Client: How does a small protein grip a surface that mixes oily and aromatic side chains with charged ones, when covering the former risks stranding the latter without water? My target is a fungal acireductone dioxygenase, and my binder has 80 residues.

Target: MKAYYMDDDDKADYREDHDSGVSVSTDELNQLGVFYERMETMDEVDELAKKRHYKNRDEIVISPTSFGSPEALKAKLDAFFTTHIHEDEEIRYIKDGTGFFDVLNEKNGKWVRVRVEKNDLLIVPAGIYHRFTLDTSNYIKAVRLFQDEPKWTPLNFPVNDNTYRETYLKSIGVSQ

Starting binder: GLNLSPEKMKRLLRIFRKVFRQYARERGYKAANDEELFEKQLNEILEQYAVVIEAIMKQDLSEEELEEFLYNLASAAPSQ

Predicted complex (target, then binder):
Amino acid sequence: MKAYYMDDDDKADYREDHDSGVSVSTDELNQLGVFYERMETMDEVDELAKKRHYKNRDEIVISPTSFGSPEALKAKLDAFFTTHIHEDEEIRYIKDGTGFFDVLNEKNGKWVRVRVEKNDLLIVPAGIYHRFTLDTSNYIKAVRLFQDEPKWTPLNFPVNDNTYRETYLKSIGVSQ
Amino acid sequence: GLNLSPEKMKRLLRIFRKVFRQYARERGYKAANDEELFEKQLNEILEQYAVVIEAIMKQDLSEEELEEFLYNLASAAPSQ
């Protein structure tokens, strides 16, 4: 796992690294409510899931041949890269490939890019603005864990009058 | 909105209802046994992926190919 502030190059392909050269530590991620741990086995993931009461899980594969057509794949990737929140935490355990989870540091208004790879477990808190993209390898396989059942409708930016947003911002010391 | 002929819309809904019910049952989700919730969630997916679904329904996919596509769409559709 590697985390860094994104550069200002809005014209380059958003699937490129966009590494500003300013690293973000695991402690800095924790200050944003983002949890990271490397897990070598599914038994470790199962132990975390039991401890945190994750009720459901599935597996997703994103590759050039996913979703039956290039148009379907593009639509799904565009949906993932739309800035949004969840009302539950988002838990991903990477089985194979690589990808980018971008989280907004609302203390400074800057995007933090988290590059994930095999054995990375990432938990994104409820109420944080975030997005996902593949990198240029165009492949990831991940286990998704859920606190309850999955939700089908994203809460896309901008989100107003939402208690999960308000709770999140308070938890990181940002007034709204 | 889906912009499909009545025939294609009827085929889509028949197949997608079958597939989404199977998906929900396999996972023990509430929608498997709550018809109002089932239809609500199905409609949410149809609205969010309307462009993709229209494109797929214009291709001459077999019933089996369409089932596989729609099952994979349902499993990938969660916003989380």
């Amino acid at each position: 796992m590697k985390a860094y502030y994104m550069d200002d190059d809005d014209k380059a392909d958003y699937r490129e690294d966009h590494d500003s050269g300013v690293s973000v530590s695991t402690d800095e991620l924790n200050q944003l409510g983002v949890f990271y741990e490397r897990m070598e086995t599914m038994d470790e993931v199962d132990e975390l899931a039991k401890k945190r009461h994750y009720k459901n899980r599935d597996e997703i594969v994103i590759s050039p041949t996913s979703f039956g057509s290039p148009e379907a794949l593009k639509a799904k990737l565009d949906a993932f890269f739309t800035t949004h929140i969840h009302e539950d935490e988002e838990i991903r355990y990477i089985k194979d490939g690589t990808g980018f989870f971008d989280v907004l540091n609302e203390k400074n208004g800057k995007w933090v890019r988290v590059r994930v790879e095999k054995n990375d477990l990432l938990i994104v808190p409820a109420g944080i603005y975030h997005r996902f993209t593949l990198d240029t390898s165009n492949y990831i396989k991940a286990v998704r864990l859920f606190q309850d059942e999955p939700k089908w409708t994203p809460l896309n930016f901008p989100v107003n009058d939402n208690t999960y947003r308000e709770t999140y911002l308070k938890s990181i010391g940002v007034s709204q | 909105g889906l912009n499909l002929s009545p025939e294609k819309m009827k085929r889509l809904l028949r197949i997608f209802r079958k597939v989404f019910r199977q998906y929900a049952r396999e996972r023990g989700y509430k929608a498997a046994n709550d018809e109002e919730l089932f239809e609500k969630q199905l409609n949410e997916i149809l609205e969010q992926y309307a462009v993709v679904i229209e494109a797929i329904m214009k291709q001459d996919l077999s019933e089996e190919e369409l089932e596989e596509f729609l099952y994979n769409l349902a499993s990938a559709a969660p916003s989380q």

Consultant: It needs nonpolar groups that fit closely and partners for the polar groups it buries. Every structure and outcome here is computed, and nothing about binding is measured. The starting binder has no reliably predicted placement on the target.

Client: What does I56V do, in the binder's second helix?

Consultant: The predicted effect is neutral. Valine is one carbon smaller, and neither version settles into a trustworthy pose. The starting sequence remains the template, our best design so far.

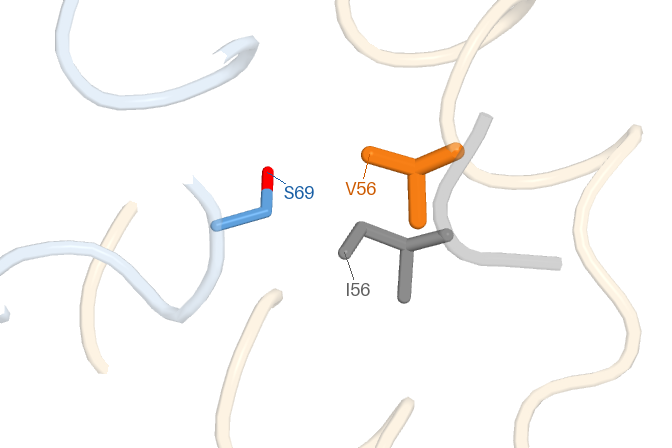
Binder I56V near target S69, with the old side chain gray, the new one orange and target residues blue. Here and below, any dashes link polar atoms that lie close in one sampled model; a bond that most other predictions lack is treated as absent in the text.

Client: And P78R, in the binder's tail?

Consultant: Its predicted effect is negative. A rigid proline gives way to a flexible cation, but with both poses uncertain, no contact explains the decline.

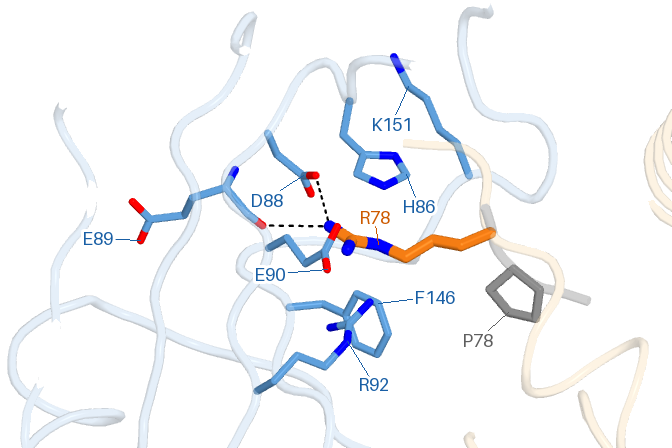
Binder P78R with target H86, E90, R92 and F146.

Client: What about Y29R, in the loop after the first helix?

Consultant: That comes out negative in the prediction. It trades an aromatic ring for a charge, and the binder still has no dependable placement.

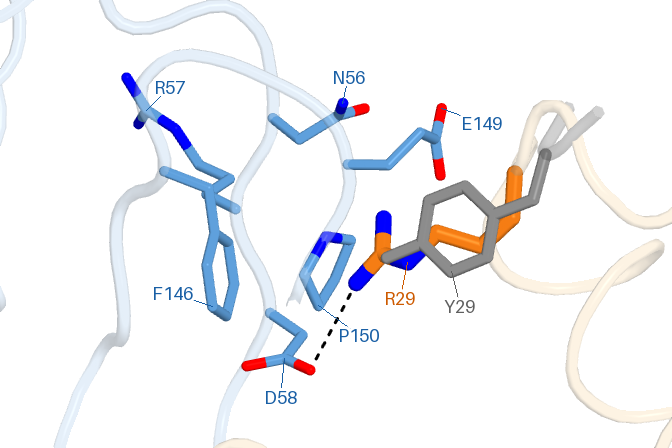
Binder Y29R with target N56, D58, E149 and P150.

Client: Next door, K30R?

Consultant: The predicted effect is negative, although the charge is conserved. Again there is no reliable interface to interpret, so the template stands.

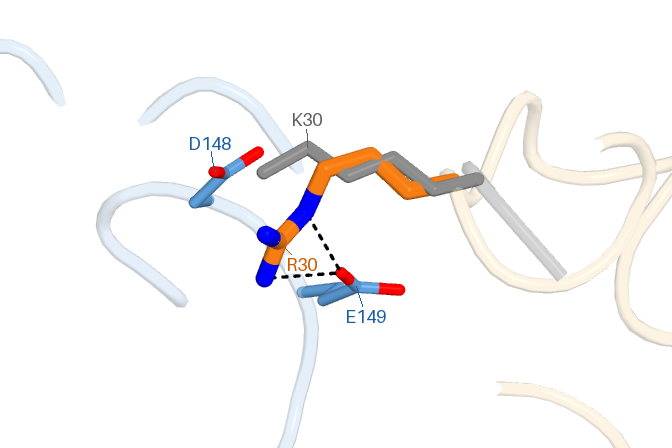
Binder K30R with target D148 and E149.

Client: How does F69Y fare, in the third helix?

Consultant: It has a large positive predicted effect. A credible pose appears, with binder Y69 lying against the target's S66, F67 and G68 loop. Tyrosine keeps the ring and adds a hydroxyl, which may suit a partly exposed loop, though no hydrogen bond appears to account for the gain. This variant becomes the template.

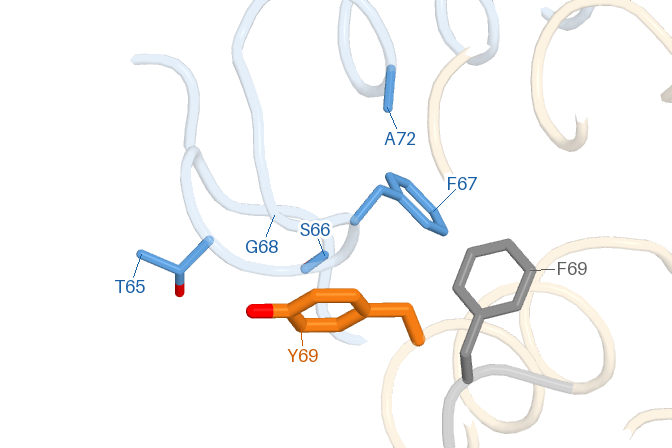
Binder F69Y with target S66, F67 and G68.

Client: Suppose we add Y29W+Q48S+K58L.

Consultant: Together their predicted effect is negative. In the binder's loop, W29 keeps the tyrosine's contacts with target N56, E149 and P150 and adds W152. In the second helix, however, S48 gives up glutamine's contact with target P154, and L58 cannot make lysine's salt bridge to target E71. Binder A55 also leaves E71. Those losses plausibly outweigh the gains, but no substitution is isolated, and we keep none.

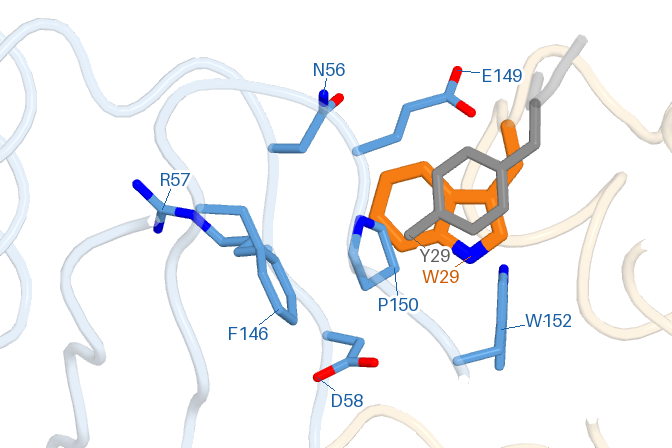
Binder Y29W with target N56, E149, P150 and W152.

Client: What about A76W+P78V+Q80D, at the binder's C-terminal end?

Consultant: The prediction gives a negative effect. Binder W76 spreads beyond target I60 onto I62, F67 and F80, but loses alanine's backbone hydrogen bond to target K76. V78 loses proline's backbone bond to target R144. Binder D80 hydrogen-bonds to target H84, H86 and H130, where glutamine bonds only to H86, yet sits close to target E90. Repulsion between those acids may contribute, as may the lost backbone bonds. Despite the added contacts, the template is unchanged.

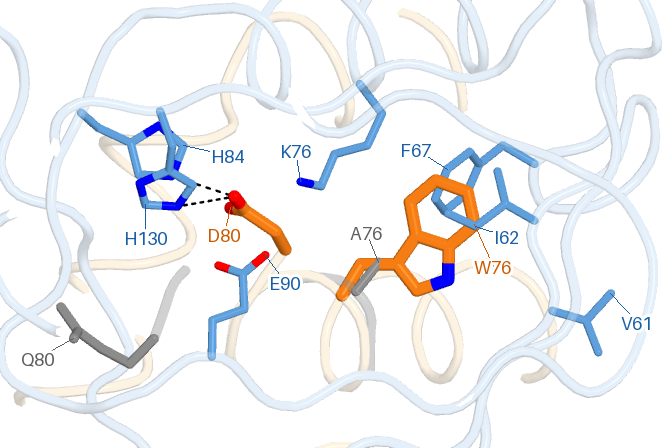
Binder Q80D and A76W with target I62, F67, H84, E90 and H130, the old binder laid onto the new pose.

Client: Now that there is a pose, what does K30R do?

Consultant: Its predicted effect is neutral. Binder K30 already rests on target E149 and bonds to it through the backbone. Arginine keeps both contacts and adds salt bridges to target D148 and E149, while binder S79 loses a backbone bond to target H86. Exposed salt bridges compete with water, which may be why they add so little. We keep lysine.

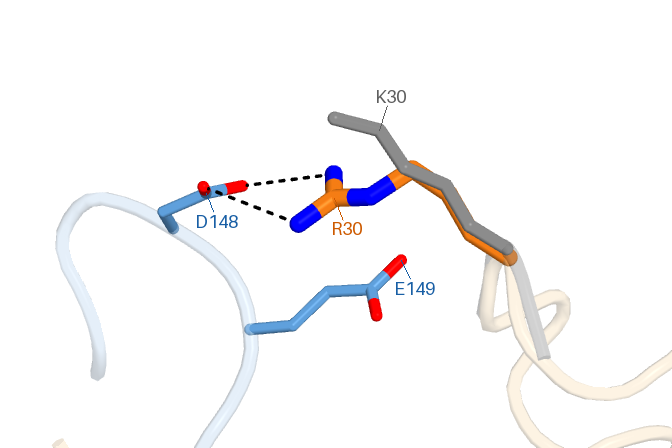
Binder K30R with target D148 and E149.

Client: And K30R+Y69V+L73W?

Consultant: The predicted effect is strongly negative, and the reliable pose is gone. In the third helix, valine removes the ring lying on the target's S66 to G68 loop, while tryptophan enlarges a leucine that touches target F67 and K76. Since K30R alone is neutral on this template, I suspect those two, without being able to separate them. We discard the variant.

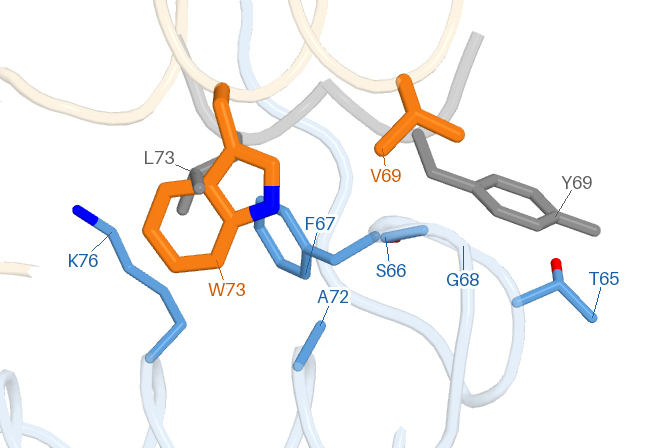
Binder Y69V and L73W with target S66, F67, G68 and K76.

Client: What happens with Q80M, at the very tip?

Consultant: Here the predicted effect is positive. Glutamine hydrogen-bonds to target H86 and touches F146. Methionine instead nestles among target I60, F80, F101, F132, R92 and R144, and its backbone bonds to R92. A flexible, nonpolar chain probably suits this phenylalanine-lined pocket, consistent with the poorer showing of the variant carrying aspartate. Binder Y29 also gains target W152. M80 joins Y69 in the template.

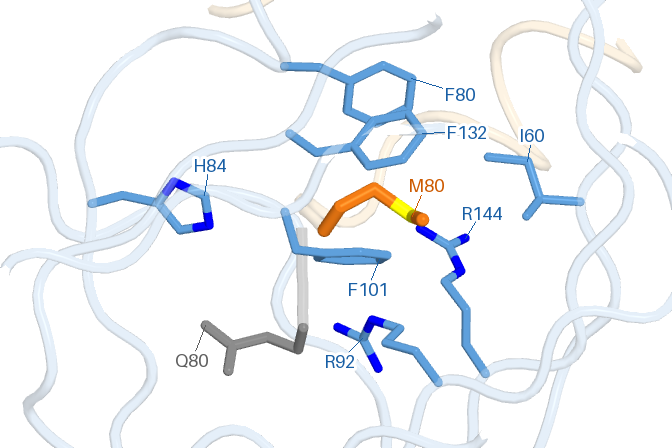
Binder Q80M with target I60, F80, R92, F101 and F132, the old binder laid onto the new pose.

Client: How about A24L+Q41L+V51K, across the first two helices?

Consultant: They have a neutral predicted effect overall. Binder L24 reaches target W152, which alanine does not, while L41 stays against that ring but loses glutamine's hydrogen bond to it. Binder position 51 only grazes target A75 either way. Gains and losses may cancel, and none of these is carried forward.

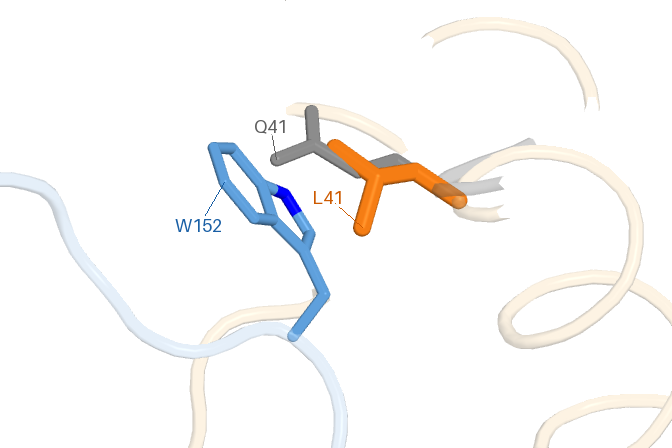
Binder Q41L with target W152.

Client: Does K30R behave differently with M80 present?

Consultant: No, the predicted effect is again neutral. The salt bridges to target D148 and E149 return, now with no loss elsewhere, which suggests they are worth little by themselves. The template keeps K30.

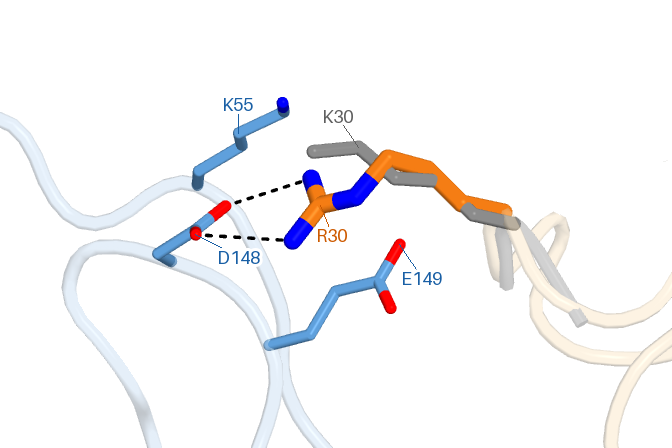
Binder K30R with target K55, D148 and E149.

Client: What of A55T+Q59E+L73W?

Consultant: That combination has a large negative predicted effect. In the second helix, T55 loses alanine's contacts with target E71 and A72. In the following loop, E59 loses glutamine's hydrogen bond to the target F67 backbone, as expected of a carboxylate with no hydrogen to donate. Binder W73 bonds to that backbone instead and adds contact with target F67 and A72, but binder V52, I56 and K58 lose their hold on target K76, F67 and E71, respectively. The extra bulk may pry the second helix away. Both variants containing L73W fare badly, though neither isolates it. The template stays.

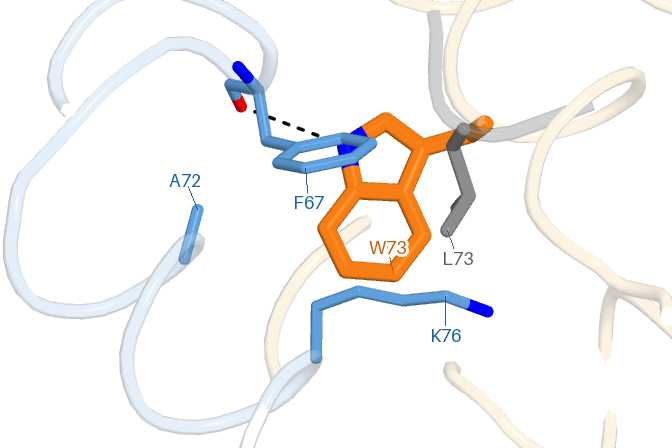
Binder L73W with target F67, A72 and K76.

Client: And E44Q, in the second helix?

Consultant: The predicted effect is essentially nil. Acid and amide alike only brush target W152 and T153, so the charge seems unimportant at this edge. We retain E44.

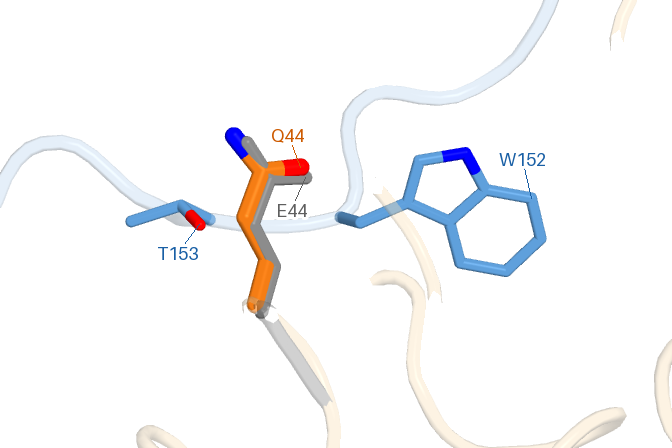
Binder E44Q with target W152 and T153.

Client: What does K30R+Q48R+A76T give?

Consultant: A positive effect is predicted. Binder R30 makes its familiar salt bridges. R48 keeps glutamine's contact with target P154 and adds a hydrogen bond to the W152 backbone. T76 preserves alanine's contact with target I60 and backbone bond to target K76, and adds a side-chain bond to that lysine. Binder Y49 also bonds to target K76, and binder R27 to the target R57 backbone, though a few contacts lapse, including binder L73 with target K76. Because K30R alone never helps, the gain probably involves R48, T76 or the combination. All three enter the template.

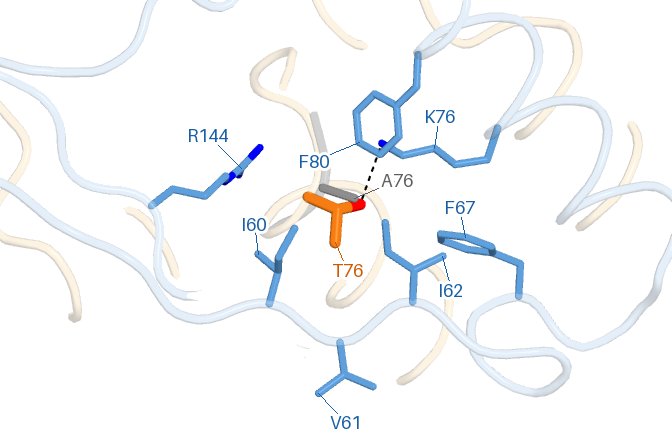
Binder A76T with target I60, F67, K76 and F80.

Client: And Q59S, in the loop after the second helix?

Consultant: Its predicted effect is neutral. Serine loses glutamine's bond to the target F67 backbone and its contact with target G68, so these look dispensable. That also cautions against blaming the earlier decline on losing this bond. We keep Q59.

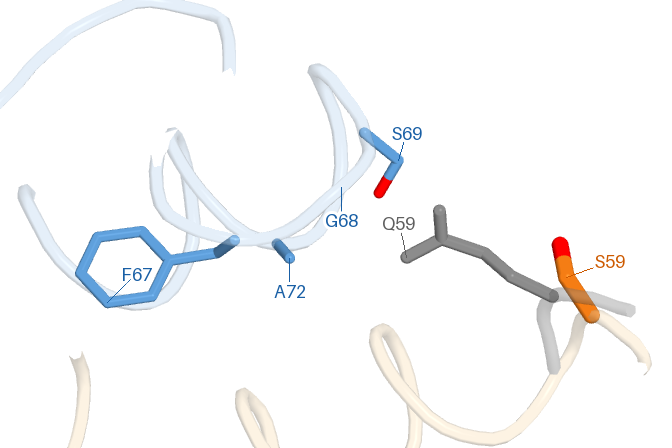
Binder Q59S with target F67, G68 and S69.

Client: Which design comes out best overall?

Consultant: The one carrying K30R+Q48R+F69Y+A76T+Q80M. Its predicted effect relative to the start is strongly positive, and its interface is modelled with confidence.

Final binder: GLNLSPEKMKRLLRIFRKVFRQYARERGYRAANDEELFEKQLNEILERYAVVIEAIMKQDLSEEELEEYLYNLASTAPSM

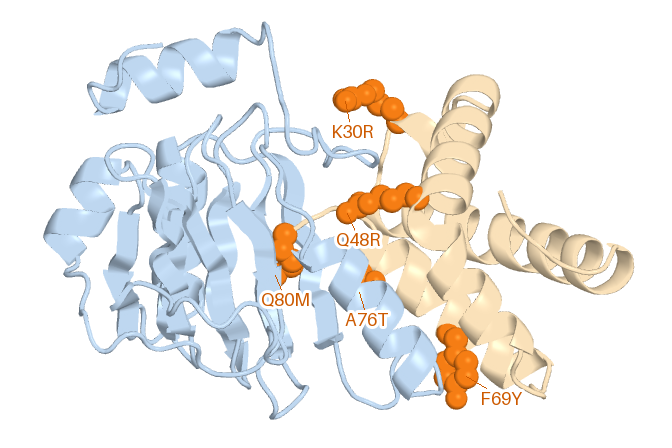
The whole final complex, with the target pale blue, the binder pale orange and side chains that differ from the start as orange spheres.

Client: So what does this target want from a binder?

Consultant: The predictions favor tyrosine at binder position 69, against the target's F67 loop, and a flexible nonpolar residue such as methionine at 80, in the pocket formed by target I60, F80, F101 and F132. Those two have the clearest individual support.

Around them, the modelled interface surrounds target W152 with binder F20, Y23, Y29, Q41, I45, A77 and P78. Compact nonpolar residues at binder 51, 52 and 55 lie along the target's E71 to K76 helix, with binder K58 pairing with E71. A long hydrogen-bond donor at binder 48 and a small hydroxyl-bearing residue at 76 are favored as part of a combination, while arginine at 30 adds little alone.

With less certainty, since these substitutions come in groups, the predictions argue against bulk at binder 55, 73 or 76, an acid at 80 near target E90, and removing the ring at 69 or the charge at 58. They favor close fit and preserved backbone bonds over simply adding contacts.